Mutating a minibinder against a polyketide cyclase / dehydrase and lipid transport protein

Target, from Pseudomonadota: MFKWTHSEEINTEASAEQVWAMWEDAATWPCWDHELEWVELLGAFKTGTLGQMKPKKGPKVIFTLDKVIKDVCFSNYAKLPFTRMTFDHEYISSKKSGSSNNKIRHTVTMFGILSPLFGMIIGSKIRLHLRDAMIEMNRRALTENKTIP

Starting binder: QIEVSEEILEEMKELAEEFKYIVEKIFDDDSSEKAGKKLKRILIAVLELQIEYMEGKNPFRADALREFKEELKESPDNEEEMQKAYEKYEEKIN

The predicted pose of the binder on its target:
């Protein structure tokens, strides 16, 4: 079975709720993921909801949300020609003496016969841009969620 | 510990460039049959490289890839029918 995978992890001062606010507002993903032109979710942010995304380069992709656990994680998966793509998102809480050591992890996985080709065309962009997108998302999570309780 | 020869990597890179163009044009092509023919050719080329890579490493998977390639050659040039050949292959290796 052919597999391509890439994962990035950053430390965060944002709370789980602040990061969740960035993840659940799918229409705003292009604001911090600059490889995306637009995203549309066709329903509530929950397991089974369909969405569409348009990368700046390439055709529209239909995806399905999965494993949605508020303030913890979610996945979205898409069927590409002879390849399945999943994008896993995790907030990892950790307590250490005197400080918070929380992390955000995003993981992209492709399985299938054409995953080597997708790895070369999509995967190379992911390797170049995924970490920077996560850093920008984290920055926005810390600043945009300062609205008054 | 899996290595890929420089020849296989270069051929795969060339296929990836051609595939990138086809993927970008799938929704703009006036003929889905034309897109299906190009997809089949790329699938067969990928399979040939993977068989070459797998030959001395895993004979069972190399044979399964060969069977898939041969069935794919006989499939109609549309993604739905090529997907049926792929499903047979997946059942065999899983």
């Amino acid at each position: 079975m052919f597999k391509w995978t890439h994962s990035e992890e950053i430390n965060t001062e944002a709370s789980a709720e602040q990061v969740w606010a960035m993840w659940e507002d799918a229409a705003t993903w292009p604001c911090w993921d600059h490889e995306l032109e637009w995203v549309e979710l066709l329903g509530a942010f929950k397991t089974g909801t369909l969405g569409q995304m348009k990368p700046k380069k390439g055709p529209k992709v239909i995806f399905t949300l999965d494993k949605v656990i508020k303030d913890v994680c979610f996945s979205n998966y898409a069927k590409l020609p002879f390849t399945r793509m999943t994008f896993d998102h995790e907030y990892i809480s950790s307590k250490k003496s005197g400080s918070s050591n929380n992390k955000i992890r995003h993981t992209v996985t492709m399985f299938g016969i054409l995953s080597p080709l997708f790895g070369m065309i999509i995967g190379s962009k992911i390797r170049l841009h995924l970490r920077d997108a996560m850093i920008e998302m984290n920055r926005r999570a810390l600043t945009e969620n300062k609205t008054i309780p | 510990q899996i290595e890929v020869s420089e020849e296989i990597l270069e051929e795969m890179k060339e296929l990836a460039e051609e595939f990138k163009y086809i993927v970008e044009k799938i929704f703009d092509d006036d003929s889905s049959e034309k897109a299906g023919k190009k997809l089949k050719r790329i699938l067969i080329a990928v399979l040939e490289l993977q068989i070459e890579y797998m030959e001395g490493k895993n004979p069972f998977r190399a044979d399964a890839l060969r069977e898939f390639k041969e069935e794919l050659k006989e499939s109609p040039d549309n993604e739905e029918e090529m997907q049926k050949a792929y499903e047979k292959y997946e059942e065999k290796i899983n």

All structures and binding changes here were predicted by a computational model, and none was observed experimentally.

1. The first variant combined A45G, N58D and Y86M. The binder's Ala45 and Asn58 had no consistent target contact, while its Tyr86 lay against the target's Phe82 and Ile113. With these introduced, predicted affinity held steady, so the starting design remained the incumbent. Met86 kept the same partners, suggesting that a flexible hydrophobic chain could stand in for the ring.

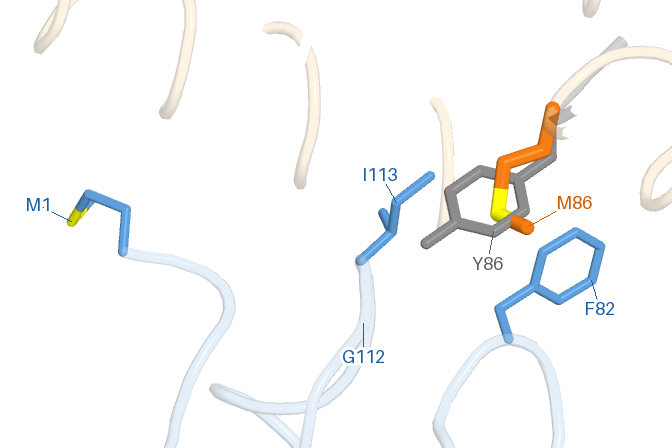
Y86M near the target's Met1, Phe82, Gly112 and Ile113, with the old side chain gray, the new one orange and target residues blue. These views use one predicted model apiece and draw its polar contacts as dashes; the description keeps to bonds found in a majority of the models.

2. R61E reversed the charge of a third-helix binder residue that had no lasting target contact. The complex was predicted to form about as readily, and the incumbent stayed. Glu61 only grazed the target's Phe2, so charge probably mattered little at this edge.

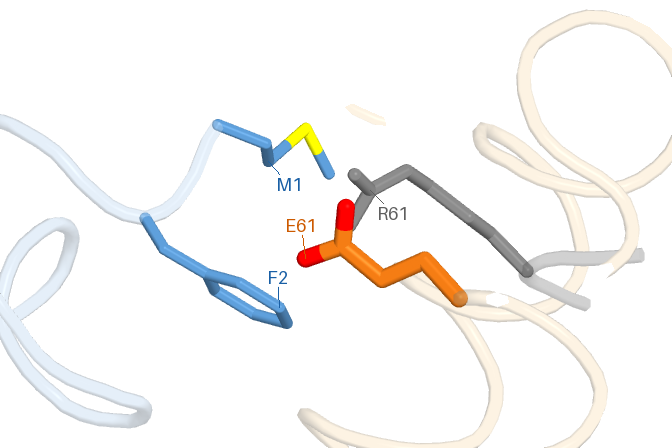
R61E beside the target's Met1 and Phe2.

3. L15A shortened a leucine in the binder's first helix that just brushed the target's Leu117. The computed verdict was severely detrimental, with no reliable bound arrangement, and the mutation was dropped. So light a contact did not explain this; Leu15 may have supported the binder's own fold.

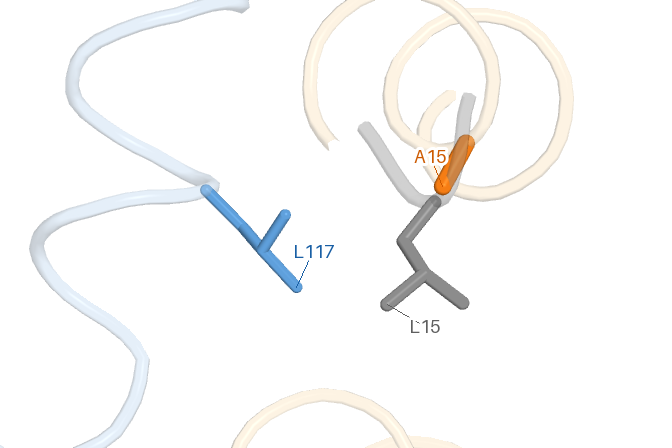
L15A beside the target's Leu117.

4. Next came A16L, F19H and E79D. The binder's Ala16 met the target's Met120, Phe19 nestled among target Leu114, Leu117, Phe118 and Ile121, and Glu79 touched target Phe82. The predicted effect was strongly unfavorable, and the incumbent stood. The model could not place this variant with confidence. Polar histidine in a greasy patch was a plausible cause, as was crowding by Leu16, but neither was tested alone.

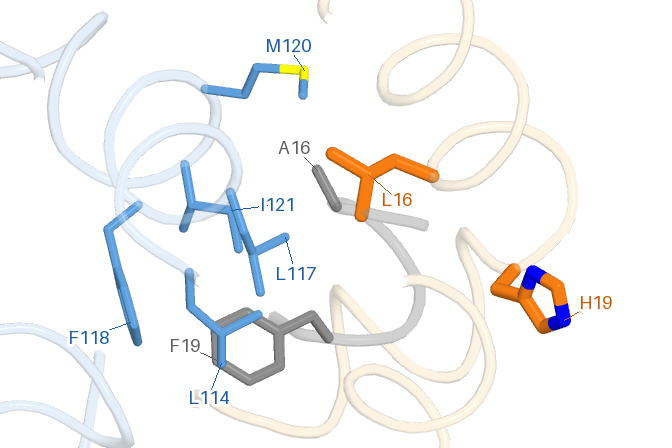
A16L and F19H with the target's Leu114, Leu117, Phe118, Met120 and Ile121.

5. Q50E replaced a second-helix binder glutamine that rested on the target's Phe2. For this variant, modelled binding strength grew, and it became the incumbent. Glu50 retained target Phe2 and also reached Ile113. The nearly identical shape may have settled more snugly between them, though the contacts did not explain why a negative charge would help.

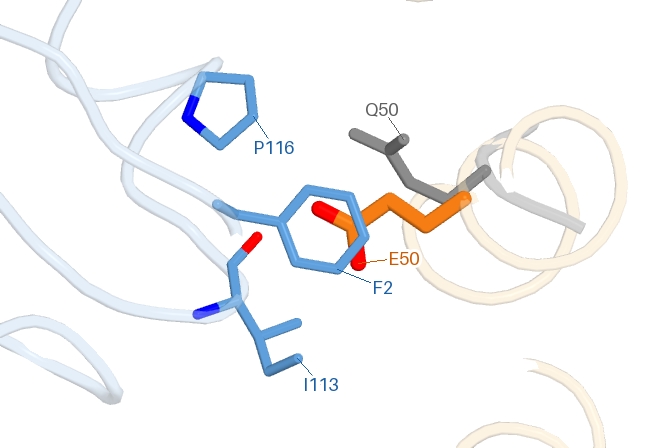
Q50E with the target's Phe2, Ile113 and Pro116.

6. L9I, L43Y and Y86F went in together. The binder's Leu9 skimmed target Met120, Leu43 sat against target Phe82 and Leu114, and Tyr86 against target Phe82 and Ile113. The bottom line was far poorer predicted binding, and none was kept. No trustworthy complex emerged. Since position 86 had tolerated methionine, I would suspect the bulky, hydroxyl-bearing Tyr43 first, though the blame could not be separated.

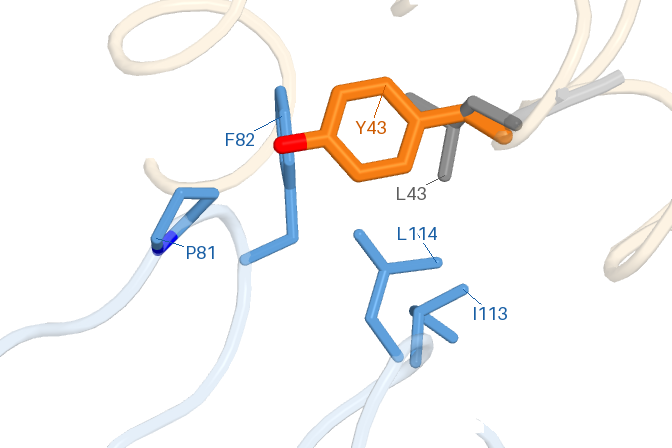
L43Y, overlaid on the earlier design's pose, with the target's Pro81, Phe82, Ile113 and Leu114.

7. M82Y changed a methionine in the binder's fourth helix that leaned on the target's Phe82. With it introduced, predicted affinity fell sharply, leaving the incumbent in place. Tyr82 still met that ring, but binder Val23 lost target Pro59. The larger, stiffer side chain may have nudged the binder out of position.

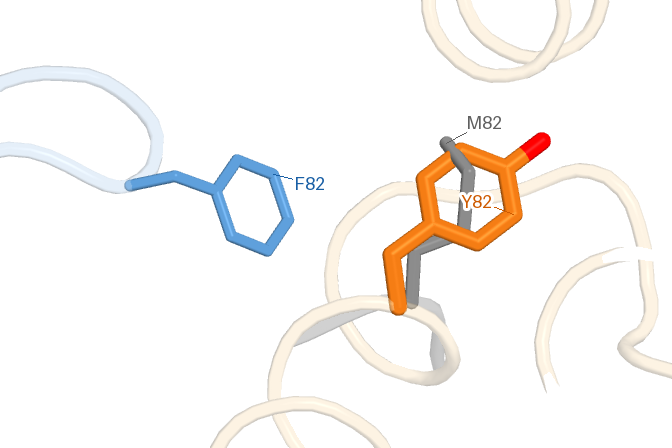
The binder's M82Y beside the target's Phe82.

8. K13M, A16W and V23L all altered the binder's first helix, where Lys13 and Ala16 contacted target Met120 and Val23 contacted target Pro59. The complex was expected to form much less readily, and the set was discarded. Its binding geometry was uncertain. Tryptophan may have overfilled an alanine-sized space, consistent with the Leu16 variant, although both had accompanying mutations.

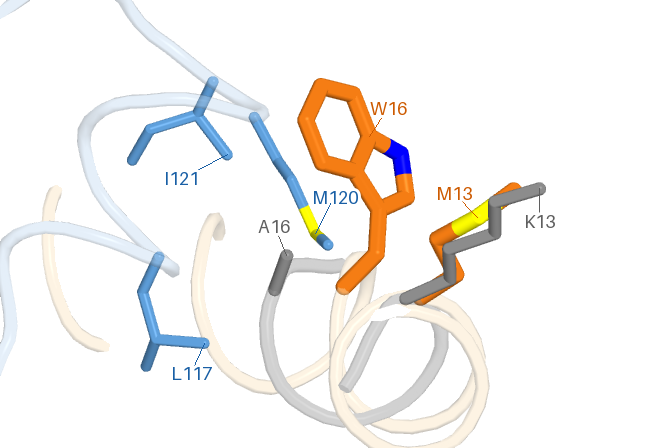
A16W and K13M, overlaid on the earlier design's pose, with the target's Leu117, Met120 and Ile121.

9. This variant carried M12F, L43Q and R61M. The binder's Met12 lay on target Pro116 and Met120, Leu43 on target Phe82 and Leu114, and Arg61 now grazed target Met1. The model's verdict was heavily detrimental, so the incumbent remained. Without a dependable complex to inspect, I could only infer that polar Gln43 mismatched its hydrophobic neighbors or that rigid Phe12 fitted poorly.

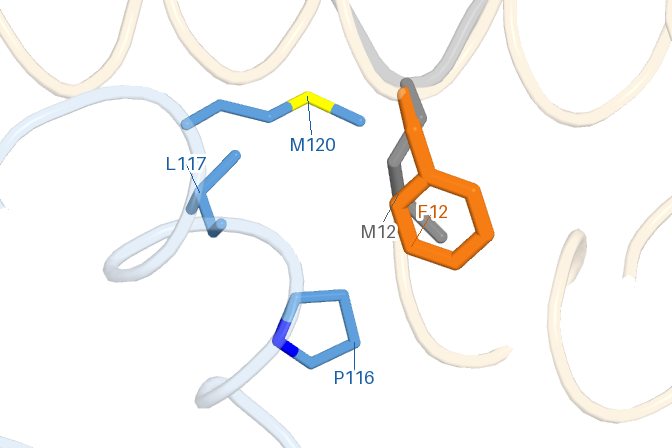
M12F with the target's Pro116, Leu117 and Met120.

10. R61E returned, paired with E90V. The binder's Arg61 lightly touched target Met1, and Glu90 had no persistent partner on the target. The predicted effect on binding was neutral, and neither was adopted. Glu61 hydrogen-bonded to the backbone of target Met1, and Val90 packed against that residue. A chain end is often mobile, which could have made these contacts worth little.

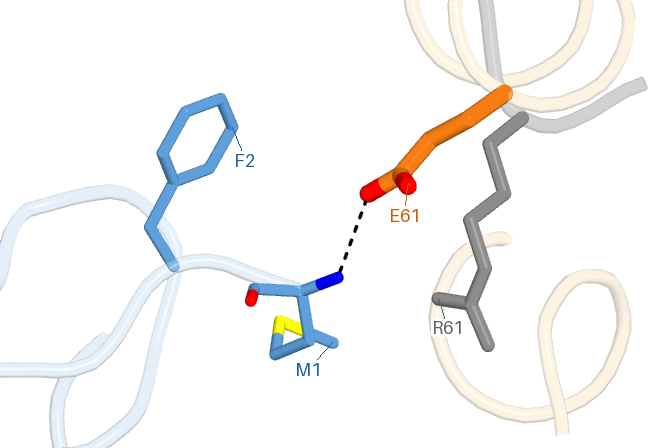
R61E with the target's Met1 and Phe2.

11. A16G and Q83N each trimmed a binder side chain: Ala16 pressed on target Met120, and Gln83 brushed target Phe82. For this pair, computed binding strength shrank, and the incumbent was retained. Asn83 sat more firmly on target Phe82, but Gly16 only skimmed target Leu117, Met120 and Ile121. Glycine was the likelier cost, since it removes a packing methyl group and tends to destabilize helices.

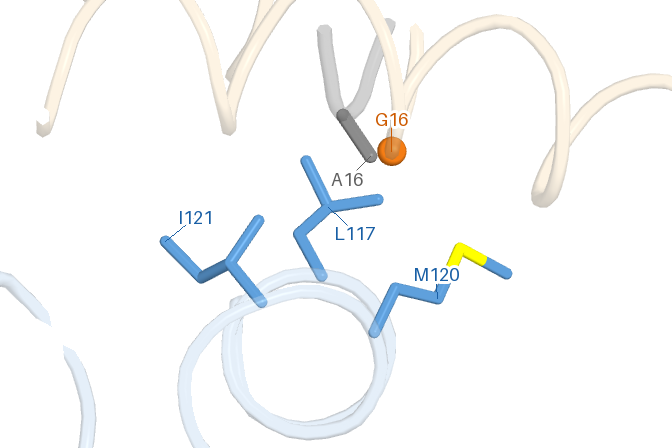
A16G with the target's Leu117, Met120 and Ile121.

12. V4F, A85E and E90V changed binder residues that all lacked steady target contacts. The upshot was improved predicted binding, making this the incumbent. Phe4, in the binder's opening loop, reached target Phe2 and Pro116, Val90 met target Met1, and Glu85 stayed clear. Binder Ile2 and Tyr53 also gained target Phe2 and binder Ala16 gained target Ile121, while binder Tyr89 lost target Ile113. Aromatic rings pack well against phenylalanine and proline, so Phe4 was the probable contributor, particularly as E90V had appeared in a neutral pair, but it was never isolated.

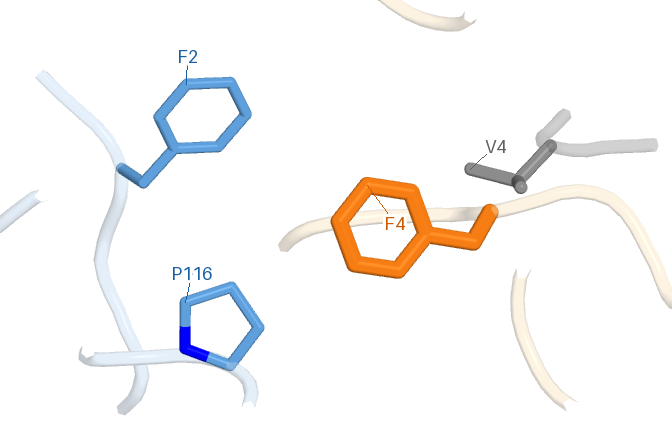
V4F with the target's Phe2 and Pro116.

13. L39Y and F68L followed. The binder's Leu39 glanced off target Phe82, and its Phe68 rested against target Ile113. With both introduced, predicted affinity fell, and they were set aside. Tyr39 made only faint contact with target Pro81 and Phe82, and Leu68 hardly reached target Ile113. Binder Leu65 and Val90 also lost target Phe2 and Met1, respectively. Shrinking residue 68 may have loosened this side of the interface, though Tyr39 could have contributed.

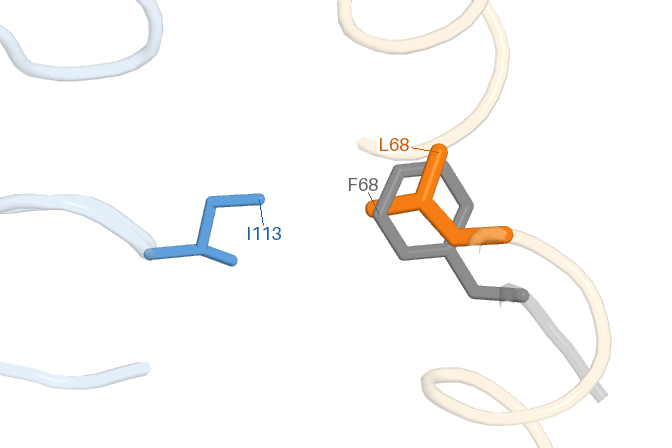
F68L beside the target's Ile113.

14. I2Q and K88D changed the binder's Ile2, which lay on target Phe2, and its Lys88, which had no regular target contact. The complex was predicted to form more readily, and this variant became the incumbent. Gln2 kept target Phe2 and added a hydrogen bond to the backbone of Lys3, in a target strand. Binder Gln1 gained target Trp4, and binder Phe27 gained target Pro81. Asp88 remained out of contact, so better anchoring of the binder's N-terminus was the likely, though unproven, reason.

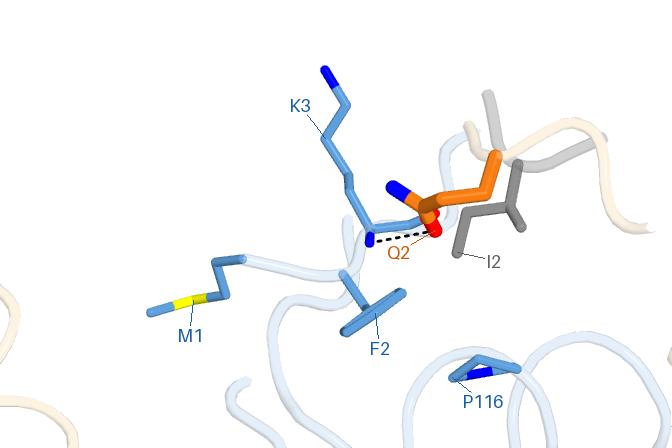
I2Q with the target's Met1, Phe2, Lys3 and Pro116.

15. M12A and E50D shortened the binder's Met12, which spanned target Pro116, Leu117 and Met120, and its Glu50, which touched target Phe2 and Ile113. The computed verdict was very detrimental, and the incumbent stayed. No convincing docked structure resulted. Alanine probably left a hydrophobic gap, and aspartate may have fallen short of its partners; either could have been responsible.

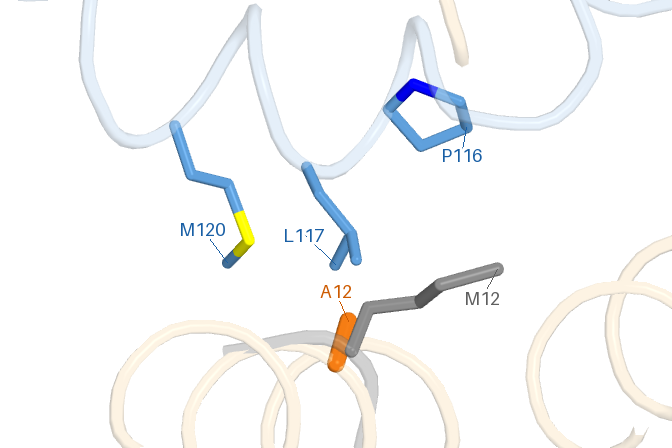
M12A with the target's Pro116, Leu117 and Met120.

The best design overall was variant 14, carrying I2Q, V4F, Q50E, A85E, K88D and E90V. It had a confidently modelled interface and was predicted to bind far better than the start.

Final binder: QQEFSEEILEEMKELAEEFKYIVEKIFDDDSSEKAGKKLKRILIAVLELEIEYMEGKNPFRADALREFKEELKESPDNEEEMQKEYEDYVEKIN

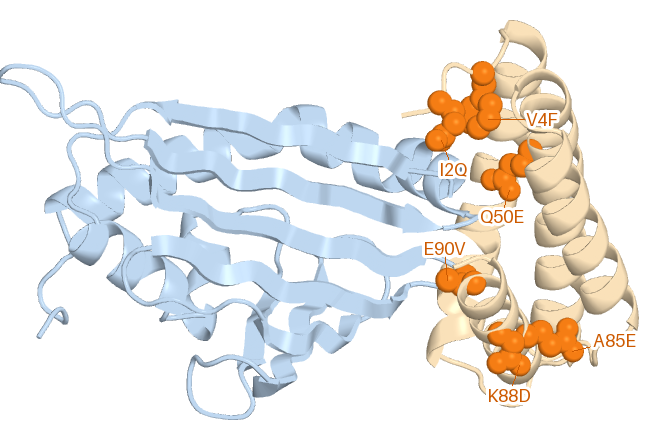
The whole final complex, with the target pale blue, the binder pale orange and side chains differing from the start as orange spheres.

For this target, the predictions favored closely fitted hydrophobic contacts. The target's helical patch of Leu114, Pro116, Leu117, Phe118, Met120 and Ile121 was best covered by the binder's flexible Met12, small Ala16, aromatic Phe19 and aliphatic Val46, with Leu15 apparently providing support. The target's loop residues Phe82 and Ile113 suited binder Leu43, Met82 and Phe68, with tyrosine or methionine at 86. Around the target's Phe2 and adjoining strand, the favored binder had glutamate at 50, an aromatic ring at 4 and a hydrogen-bonding glutamine at 2.

The clearest things to avoid in the binder, each tested alone, were alanine at 15 and tyrosine at 82. Combined mutations also argued, less directly, against resizing 12 or 16, putting polar groups at 19 or 43, and shortening 50 or 68.